Engineer: The target is the protein with UniProt accession Q9V1V9: MSFVVIITGIPGVGKSTITRLALQRTKAKFKLINFGDLMFEEAVKAGLVNHRDEMRKLPLEIQRDLQMKVAKKISEMARQQPILLDTHATIKTPHGYLLGLPYEVIKTLNPNFIVIIEATPSEILGRRLRDLKRDRDVETEEQIQRHQDLNRAAAIAYAMHSNALIKIIENHEDKGLEEAVNELVEILDLAVKEYA

The starting binder is an antibody Fv: VH: QVQLVQSGAEVKKPGASVKVSCETSGYTFISYGISWVRQAPGHGLEWMGWISAYNGNTNYAQKLQGRVTMTTDTSTSTAYMELRSLRSDDTAVYYCARDRFYYYGMDVWGQGTLVTVSS VL: DIQMTQSPSSVSASVGDRVTITCRASQGISSWLAWFQHKPGKAPKLLIYAASSLQSGVPSRFSGSGSGTDFTLTISSLQPEDFATYYCQQADSFPYTFGQGTRLEIK

The two are predicted to dock like this:
């Protein structure tokens, strides 16, 4: 008796705008959780870090332990209300991409849906170039497409370890925002039946 | 094989200090904390404090604040607990335990060190 | 400090009995509770972590349950080697605290 929706997308797809608008319109009372924020909160409580940028410097075993604690906390919360979980499906490192959620974490979360927000590489590049706060290591359109392909592959791997359905929502620059929001709202509204 | 090996038994007079060592092996030392737990004769287990081997941060039981210091030496994978201004009610067996933070508990323990405080 | 209260203080039981020990926290600790077994002259041994997860190498007759403030350790069929003192310990926040212990004796 839980309803968990994972929402992911690479930087520049418009995920935060779609999420905010969908939460305003859905019939269900979702709790929005950022996985990384909760990990940081737990790490501070444990005396492991003082600043957020220390999180990626933690030994991998410690990061995995924090992920499991956060996953169990989210699973407990999901018994009381539906959860919209904002997280990264992949994490860029100097030596490649790391899957953001280990097998044991995904099993604990047991999501109903994994929603992937996507856009064309040119749209993503255009949005990234307009955002002056972005890292100067801007990906090419080809690299952006590969990143979206890998993000989708990670979501498929997560779905294999749960019974989650995968939904890809395209956020195009013309009238696509309203359609993307409506597609997400349709998924979120399914939670009403689980908690009725 | 994960092991925590503690220093030997000690006899101290009131007012002295004691420093117990806990030499670890068989795991990545900085990936865990070390908790110290003691048991006085006829009493239950008492948590004394914890130290992160990763960054040296500590948290001590309120009752022991000001009398206890916990340290680590990463080069030898060893944790230390020093208790100062000893009293007769500090007579106890002192344990170190590997502590994988709140989630996994204190999973591997040292053999214990008897500290006897007598006049 | 989070107070941990165990019940009962002691129990006498026979080999083969089902034994239940409870632990109550003075405030919510989610599932961050551990159970330890302690025999005279030996170090404590972790049995259960995160309220219900069985530590590697611990017999399956041991089980834990509960969340929030109320927790239970169950031994489904008592064996001769199970006579010991049992402690719960909250690991939600510093300072960590132990319950006062439950002594399990042979009848």
């Amino acid at each position: 008796m839980s309803f968990v929706v994972i929402i992911t997308g690479i930087p520049g797809v418009g995920k935060s705008t779609i999420t905010r608008l969908a939460l305003q319109r859905t019939k269900a009372k979702f709790k929005l959780i950022n996985f990384g924020d909760l990990m940081f909160e737990e790490a501070v409580k444990a005396g492991l870090v003082n600043h957020r940028d220390e999180m990626r410097k933690l030994p991998l075993e410690i990061q995995r332990d924090l992920q499991m604690k956060v996953a169990k906390k989210i699973s407990e919360m999901a018994r009381q209300q539906p959860i919209l979980l904002d997280t990264h499906a992949t994490i860029k490192t100097p030596h490649g991409y790391l899957l953001g959620l280990p097998y044991e974490v995904i099993k604990t979360l047991n999501p109903n849906f994994i929603v992937i927000i996507e856009a064309t590489p040119s749209e993503i590049l255009g949005r990234r170039l307009r955002d002056l706060k972005r890292d100067r290591d801007v990906e090419t359109e080809e690299q952006i497409q590969r990143h979206q392909d890998l993000n989708r592959a990670a979501a498929i791997a997560y779905a294999m370890h749960s019974n989650a359905l995968i939904k890809i929502i395209e956020n195009h620059e013309d009238k696509g925002l309203e359609e993307a929001v409506n597609e997400l709202v349709e998924i979120l509204d399914l939670a009403v039946k689980e908690y009725a | 094989q994960v092991q925590l090996v503690q220093s030997g038994a000690e006899v101290k007079k009131p007012g002295a200090s004691v420093k117990v060592s806990c030499e670890t092996s068989g795991y990545t030392f900085i990936s865990y904390g070390i908790s110290w737990v003691r048991q006085a004769p006829g009493h239950g287990l008492e948590w004394m404090g914890w130290i992160s081997a990763y960054n040296g941060n500590t948290n001590y039981a309120q009752k022991l604040q000001g009398r206890v210091t916990m340290t680590t030496d990463t080069s030898t994978s060893t944790a230390y607990m020093e208790l100062r201004s000893l009293r007769s009610d500090d007579t106890a067996v002192y344990y170190c335990a590997r502590d994988r933070f709140y989630y996994y508990g204190m999973d591997v323990w040292g053999q214990g060190t008897l500290v006897t405080v007598s006049s | 400090d989070i107070q941990m209260t165990q019940s009962p203080s002691s129990v006498s039981a026979s080999v083969g009995d089902r034994v239940t020990i409870t632990c109550r926290a003075s405030q919510g600790i989610s599932s961050w509770l551990a159970w330890f077994q302690h025999k005279p002259g030996k170090a404590p041994k972790l049995l259960i972590y995160a309220a219900s997860s069985l530590q590697s190498g611990v017999p399956s007759r041991f089980s834990g349950s509960g969340s929030g403030t109320d927790f239970t350790l169950t031994i489904s069929s008592l064996q001769p080697e199970d006579f010991a003192t049992y402690y719960c310990q909250q690991a939600d926040s510093f300072p960590y605290t132990f319950g006062q212990g439950t002594r399990l004796e042979i009848k």

What does the site look like?

Analyst: It is mostly helical, with loop residues at 47 to 50, 58 and 59. It combines nonpolar A46, L48, I62 and L66 with charged K45, E54, E61, D65, K69 and K72. Binder residues carry VH or VL and are numbered sequentially along each chain, while unlabelled residues are the target's. All structures and binding effects here are a model's predictions, plausible perhaps, but unmeasured.

Engineer: Is the first step, VH I30->T with VH F101->Y, predicted to improve on the start?

Analyst: No, it fares just as poorly. Neither design settles into a reliable position on the target, so there are no contacts to compare for these CDR-H1 and CDR-H3 mutations. The start remains the incumbent, our best design so far.

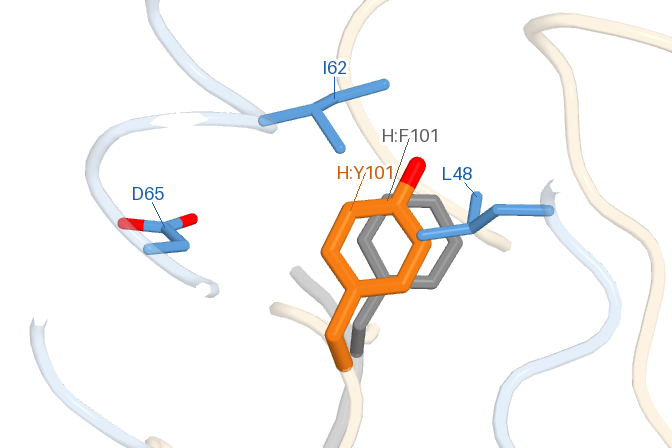
VH F101->Y near L48, I62 and D65, with the old side chain gray, the new one orange and target residues blue. Each close-up shows one of several predicted models, with close polar atoms joined by dashes; the text goes by what most predictions agree on, which may be fewer bonds.

Engineer: How does VH I30->T with VH S31->N rate: helpful, harmful or neutral?

Analyst: Neutral, with an equally poor prediction. This more polar CDR-H1 still leaves the antibody's placement uncertain, and neither mutation is kept.

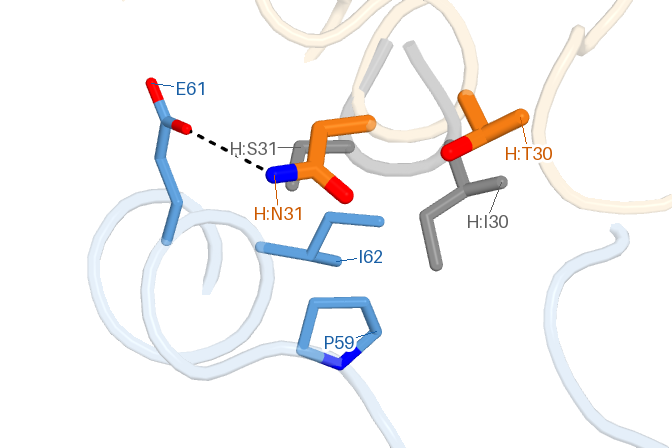
VH I30->T and VH S31->N near target P59, E61 and I62.

Engineer: Does VH I30->T with VH D99->G improve the fit?

Analyst: Yes, predicted binding improves, and a credible complex appears. VH T30 only grazes I62, and VH G99 makes no lasting contact. Glycine removes a charge and frees the backbone, which might help CDR-H3 settle, but this step doesn't separate the mutations. Both enter the incumbent.

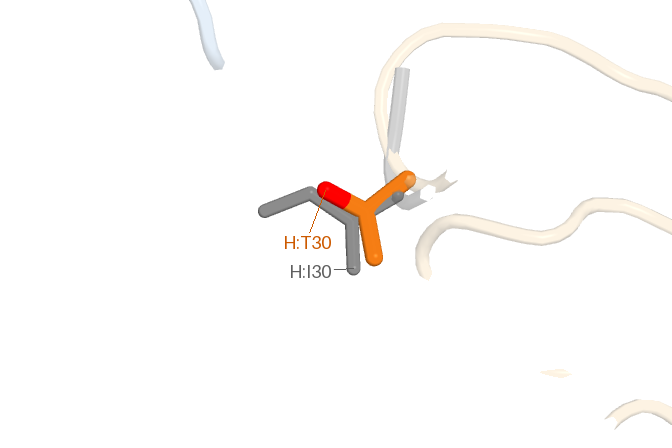
VH I30->T, with no target residue close enough to draw.

Engineer: Does combining VH G33->Y, VH G99->D and VH F101->L sacrifice binding strength?

Analyst: Yes, predicted strength falls, and the placement becomes unreliable again. In the incumbent, VH F101 rests against L48 and I62 while its backbone hydrogen-bonds to D65, and neither glycine steadily touches the target. Enlarging both glycines while replacing that ring may disturb the loops, though no single mutation can be blamed. All are dropped.

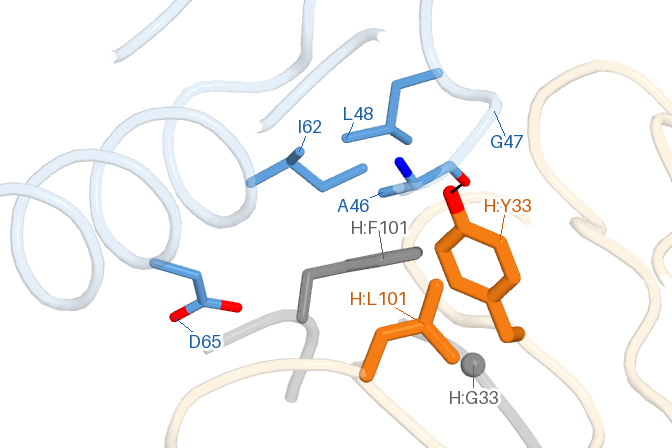
VH F101->L and VH G33->Y near target A46, L48, I62 and D65.

Engineer: Does VH F101->Y with VH Y104->K impair binding?

Analyst: Yes, modelled binding is impaired, and no dependable complex remains. VH F101 gains a hydroxyl where it lay against nonpolar L48 and I62, and the VH Y104 ring that touched A46 becomes a charged chain. Either could be costly to bury. The incumbent stands.

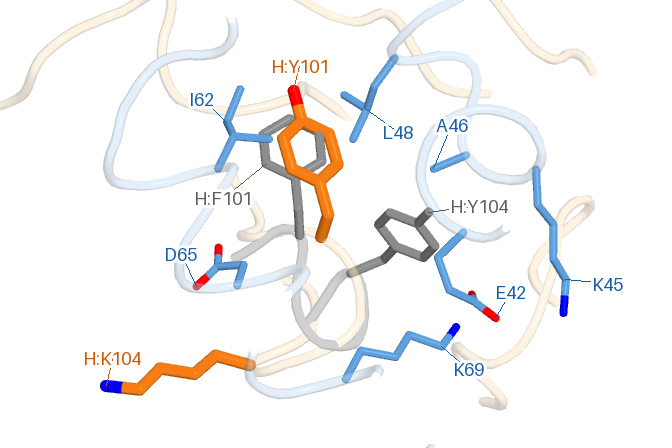
VH F101->Y and VH Y104->K near target A46, L48, I62 and D65.

Engineer: I'm curious whether VH G99->D, VL A91->Y and VL F94->Y leave the target bound more firmly.

Analyst: Yes, more firmly in the prediction, and all are kept. None of these positions holds a steady target contact before or after, so the effect looks indirect. VH Y102 gains packing against A46, L48 and L66, while VH F101 leaves L48 and I62 and VH R100 stops leaning on D65. The mutations may reposition CDR-H3 so that a different ring occupies the nonpolar patch. Glycine at VH 99 is evidently dispensable here.

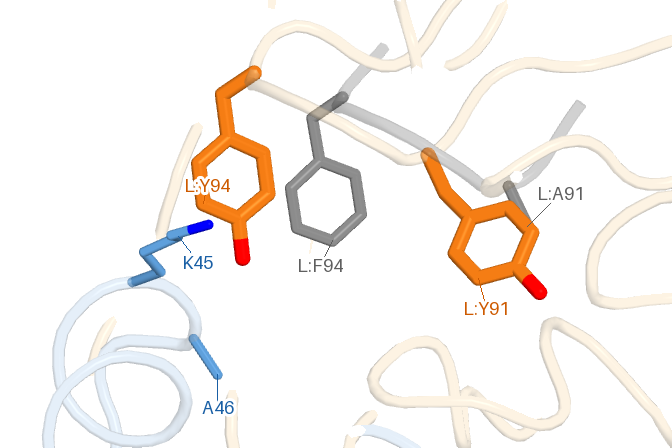
VL A91->Y and VL F94->Y, shown with target K45 and A46.

Engineer: Would VH F101->L with VH Y102->F be an improvement on that incumbent?

Analyst: Yes, a predicted improvement, and both carry forward. VH L101 only brushes A46, where phenylalanine packed. VH F102 keeps the tyrosine's contacts with A46, L48, I62, D65 and L66 and adds E42 and K69. VL D92 gains a salt bridge and a backbone hydrogen bond to K45, though VH Y54 leaves I62. A ring without a hydroxyl plausibly sits better in this greasy patch, but the mutations share the credit.

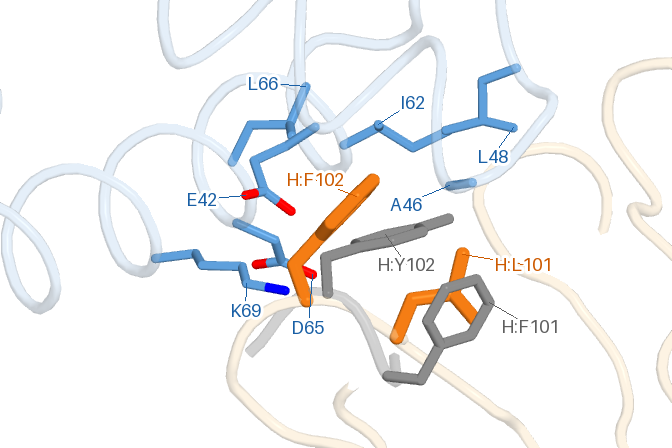
VH F101->L and VH Y102->F near target A46, L48, I62 and L66.

Engineer: Does VH T30->I help, hurt or make no difference?

Analyst: It makes little predicted difference. Either side chain merely skims P59, suggesting a peripheral position. VH Y54 gains a hydrogen bond to the K57 backbone, while VL D92 loses its hold on K45 and VH F102 loses D65. The incumbent keeps threonine.

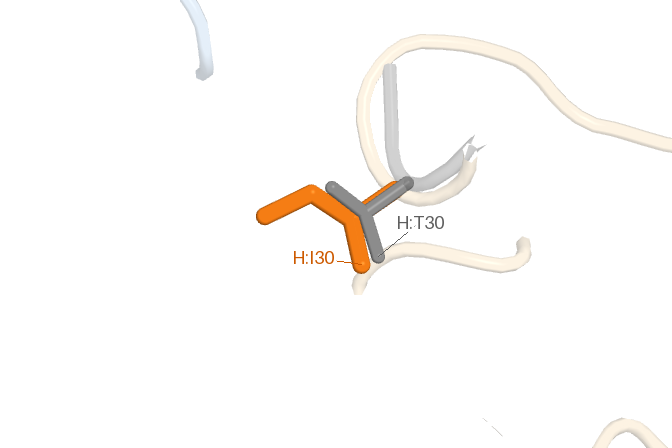
VH T30->I, with no target residue within drawing range.

Engineer: Do VH G33->L, VL Y91->A and VL Y94->F improve complementarity?

Analyst: No, computed binding worsens. VH L33 reaches L48 and I62, which glycine did not, VL F94 packs more fully against A46, and VL 91 stays out of contact. VH R100 also gains a salt bridge to E61. However, the hydrogen bonds from VH S31 to E61 and VH N55 to the G47 backbone disappear, as does VH Y54's packing on L58. The new packing may come at the price of displacing neighbouring loops. Nothing is kept.

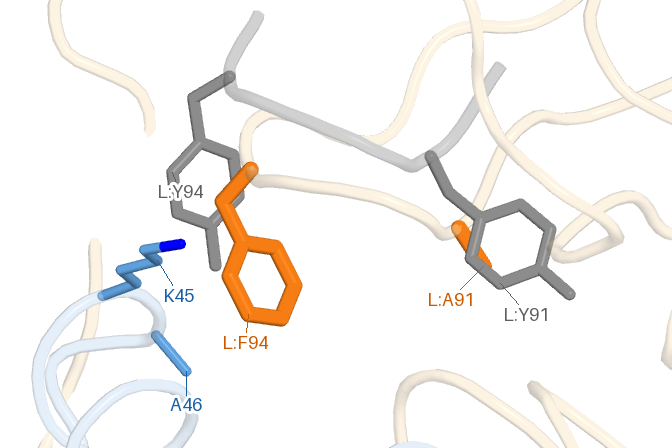
VL Y91->A and VL Y94->F, shown with target K45 and A46.

Engineer: Is any strength given up with VH Y54->F, VH N57->R and VH F102->Y?

Analyst: Yes, binding is expected to weaken, so the incumbent stays. VH F54 covers L58 and P59 as tyrosine did. VH R57 keeps the hydrogen bond to the G47 backbone and adds one to N50, although VH N55 loses its bond to G47. VH Y102 gives up E42 and K69. That fits a preference for phenylalanine there, without proving it causes the decline.

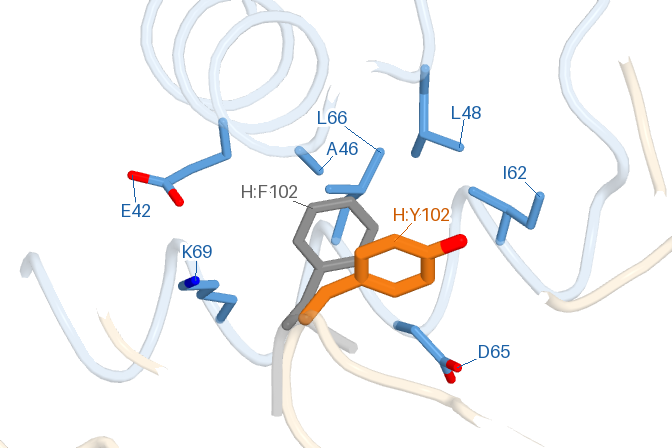
VH F102->Y among target E42, A46, L48, I62, D65, L66 and K69.

Engineer: Is binding impaired by VH S52->L?

Analyst: No, predicted binding is left about the same. Leucine packs against L48, which serine hardly reached, and VH Y54 gains contact with I62 and a hydrogen bond to the L48 backbone. Meanwhile VH N55 and VH N57 lose their bonds to the G47 backbone, and VH F102 loses E42. The changes seem to cancel, and serine stays.

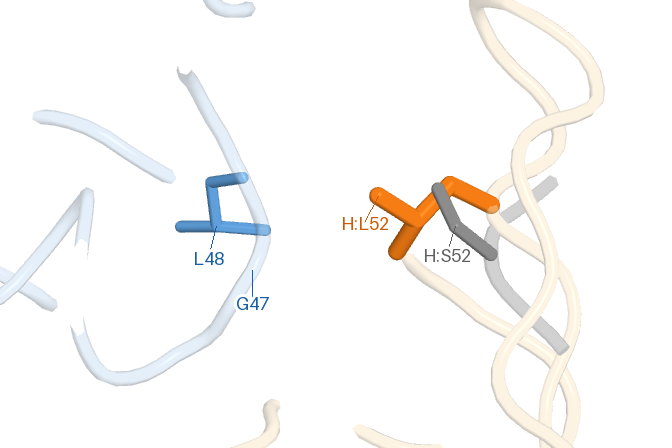
VH S52->L beside target G47 and L48.

Engineer: Does VL Y91->A hold the target more firmly than the incumbent does?

Analyst: No, probably less firmly, according to the model. Neither residue makes steady target contact, but neighbouring VL D92 loses its salt bridge to K45, even as VH Y54 picks up I62 and VH Y104 picks up M68. The tyrosine may brace the binding loops from behind, and it is retained.

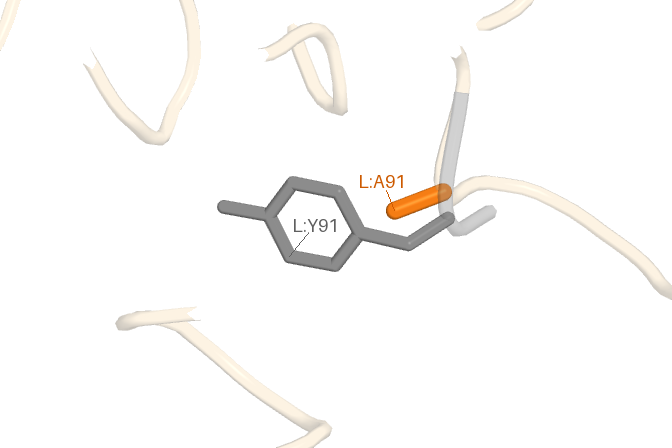
VL Y91->A, with no target residue near enough to show.

Engineer: Is VH N57->R predicted to be an advance on the incumbent?

Analyst: Yes, and it becomes the new incumbent. Asparagine hydrogen-bonded to the G47 backbone. Arginine instead lies along L48 and V49, hydrogen-bonds to N50 and forms a salt bridge with E54. Its long stem and charged tip appear to suit a nonpolar stretch with an acid beyond it. VH W50 and VH L101 also gain L48, and VH Y54 bonds to the K57 backbone, though VH N55 loses G47. This mutation was part of an earlier losing combination, so a group's result can hide a useful member.

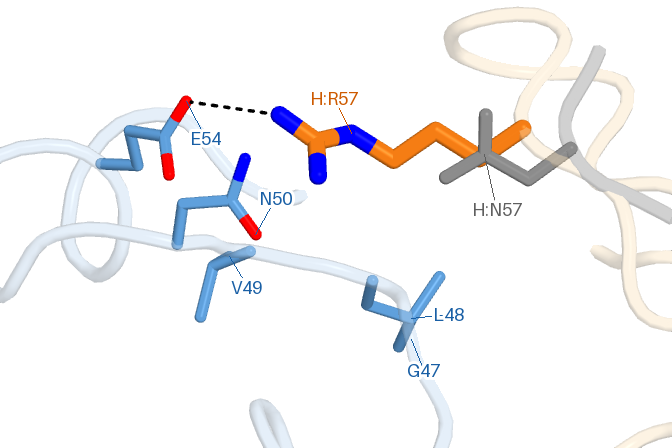
VH N57->R beside target G47, L48, V49, N50 and E54.

Engineer: How would you rate VL A50->D?

Analyst: It hurts predicted binding. Alanine scarcely touched K72, whereas aspartate forms a salt bridge with it, and VL S30 gains a hydrogen bond to E76. Yet VL W32 loses K73, and VH W50 and VH L101 lose L48. The new ion pair may not repay that packing and the cost of stripping water from the charges. Alanine stays.

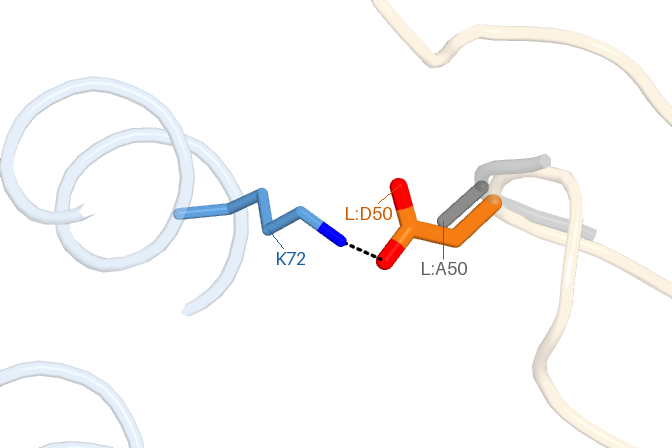
VL A50->D beside target K72.

Engineer: Does VL S30->K with VL W32->Q make the surfaces match better?

Analyst: No, modelled binding worsens, and both are discarded. Serine lightly touched E76, while lysine puts a positive charge near K45. Tryptophan spread across K69, K72 and K73, but glutamine reaches only K69. VH W50 and VH L101 also slip off L48. Charge repulsion and the loss of a broad ring against the lysine stems could both contribute.

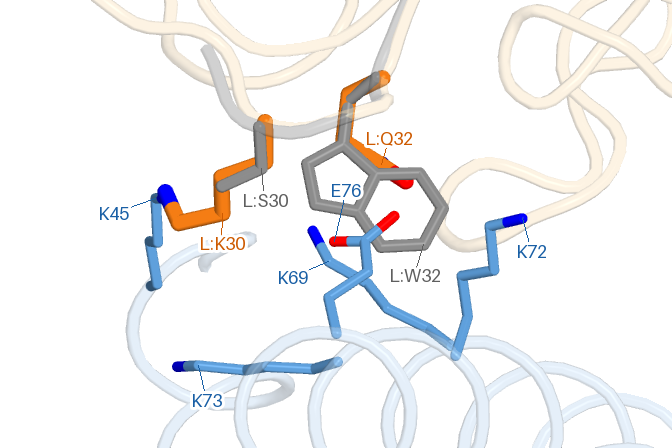
VL S30->K and VL W32->Q near target K45, K69, K72, K73 and E76.

Engineer: Would VH S31->T, VH S52->T and VL Y94->F give a firmer grip?

Analyst: No, the predicted grip is about as firm. VH T31 still packs against E61 and VL F94 against A46, but each loses its hydrogen bond. VH T52 sits more fully on L48, while VH N55, VH R57 and VH L101 lose contact with it. VL S30 gains a bond to E76 and VL S31 meets K72, perhaps compensating. The incumbent is unchanged.

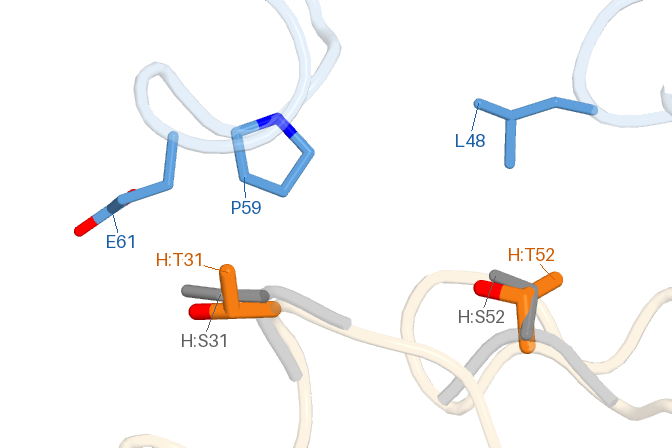
VH S31->T and VH S52->T near target L48, P59 and E61.

Engineer: Which design comes out best overall?

Analyst: The one carrying VH I30->T, VH N57->R, VH F101->L, VH Y102->F, VL A91->Y and VL F94->Y. It is predicted to be far better than the start, with a confidently modelled interface: VH: QVQLVQSGAEVKKPGASVKVSCETSGYTFTSYGISWVRQAPGHGLEWMGWISAYNGRTNYAQKLQGRVTMTTDTSTSTAYMELRSLRSDDTAVYYCARDRLFYYGMDVWGQGTLVTVSS VL: DIQMTQSPSSVSASVGDRVTITCRASQGISSWLAWFQHKPGKAPKLLIYAASSLQSGVPSRFSGSGSGTDFTLTISSLQPEDFATYYCQQYDSYPYTFGQGTRLEIK

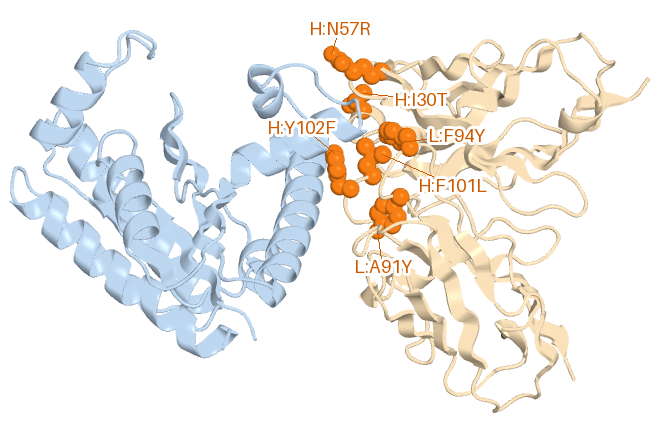
The whole final complex, with the target pale blue, the binder pale orange and side chains that differ from the start as orange spheres.

Engineer: What does this target want from a binder?

Analyst: The predictions favor a nonpolar ring at VH 102 against A46, L48, I62 and L66, with VH W50 and VH L101 also covering L48. They favor a long, positive side chain at VH 57 that reaches N50 and E54. Aromatic faces cover the lysine-rich helix, with VH Y103 on M68, K69 and K72 and VL W32 on K69, K72 and K73. Around these, VH R100 pairs with D65, VL D92 pairs with K45, and VH Y54, VH N55 and VL Y94 hydrogen-bond to the target's backbone. Tyrosine at VL 91 probably helps indirectly, while VH 30 and VH 52 tolerate some variation.

The predictions argue against aspartate at VL 50. Less certainly, because these came in combinations, they also disfavor bulk at VH 33, lysine at VL 30 or VH 104, and losing the VL 32 ring. A new contact is worth having only if it outweighs what it displaces.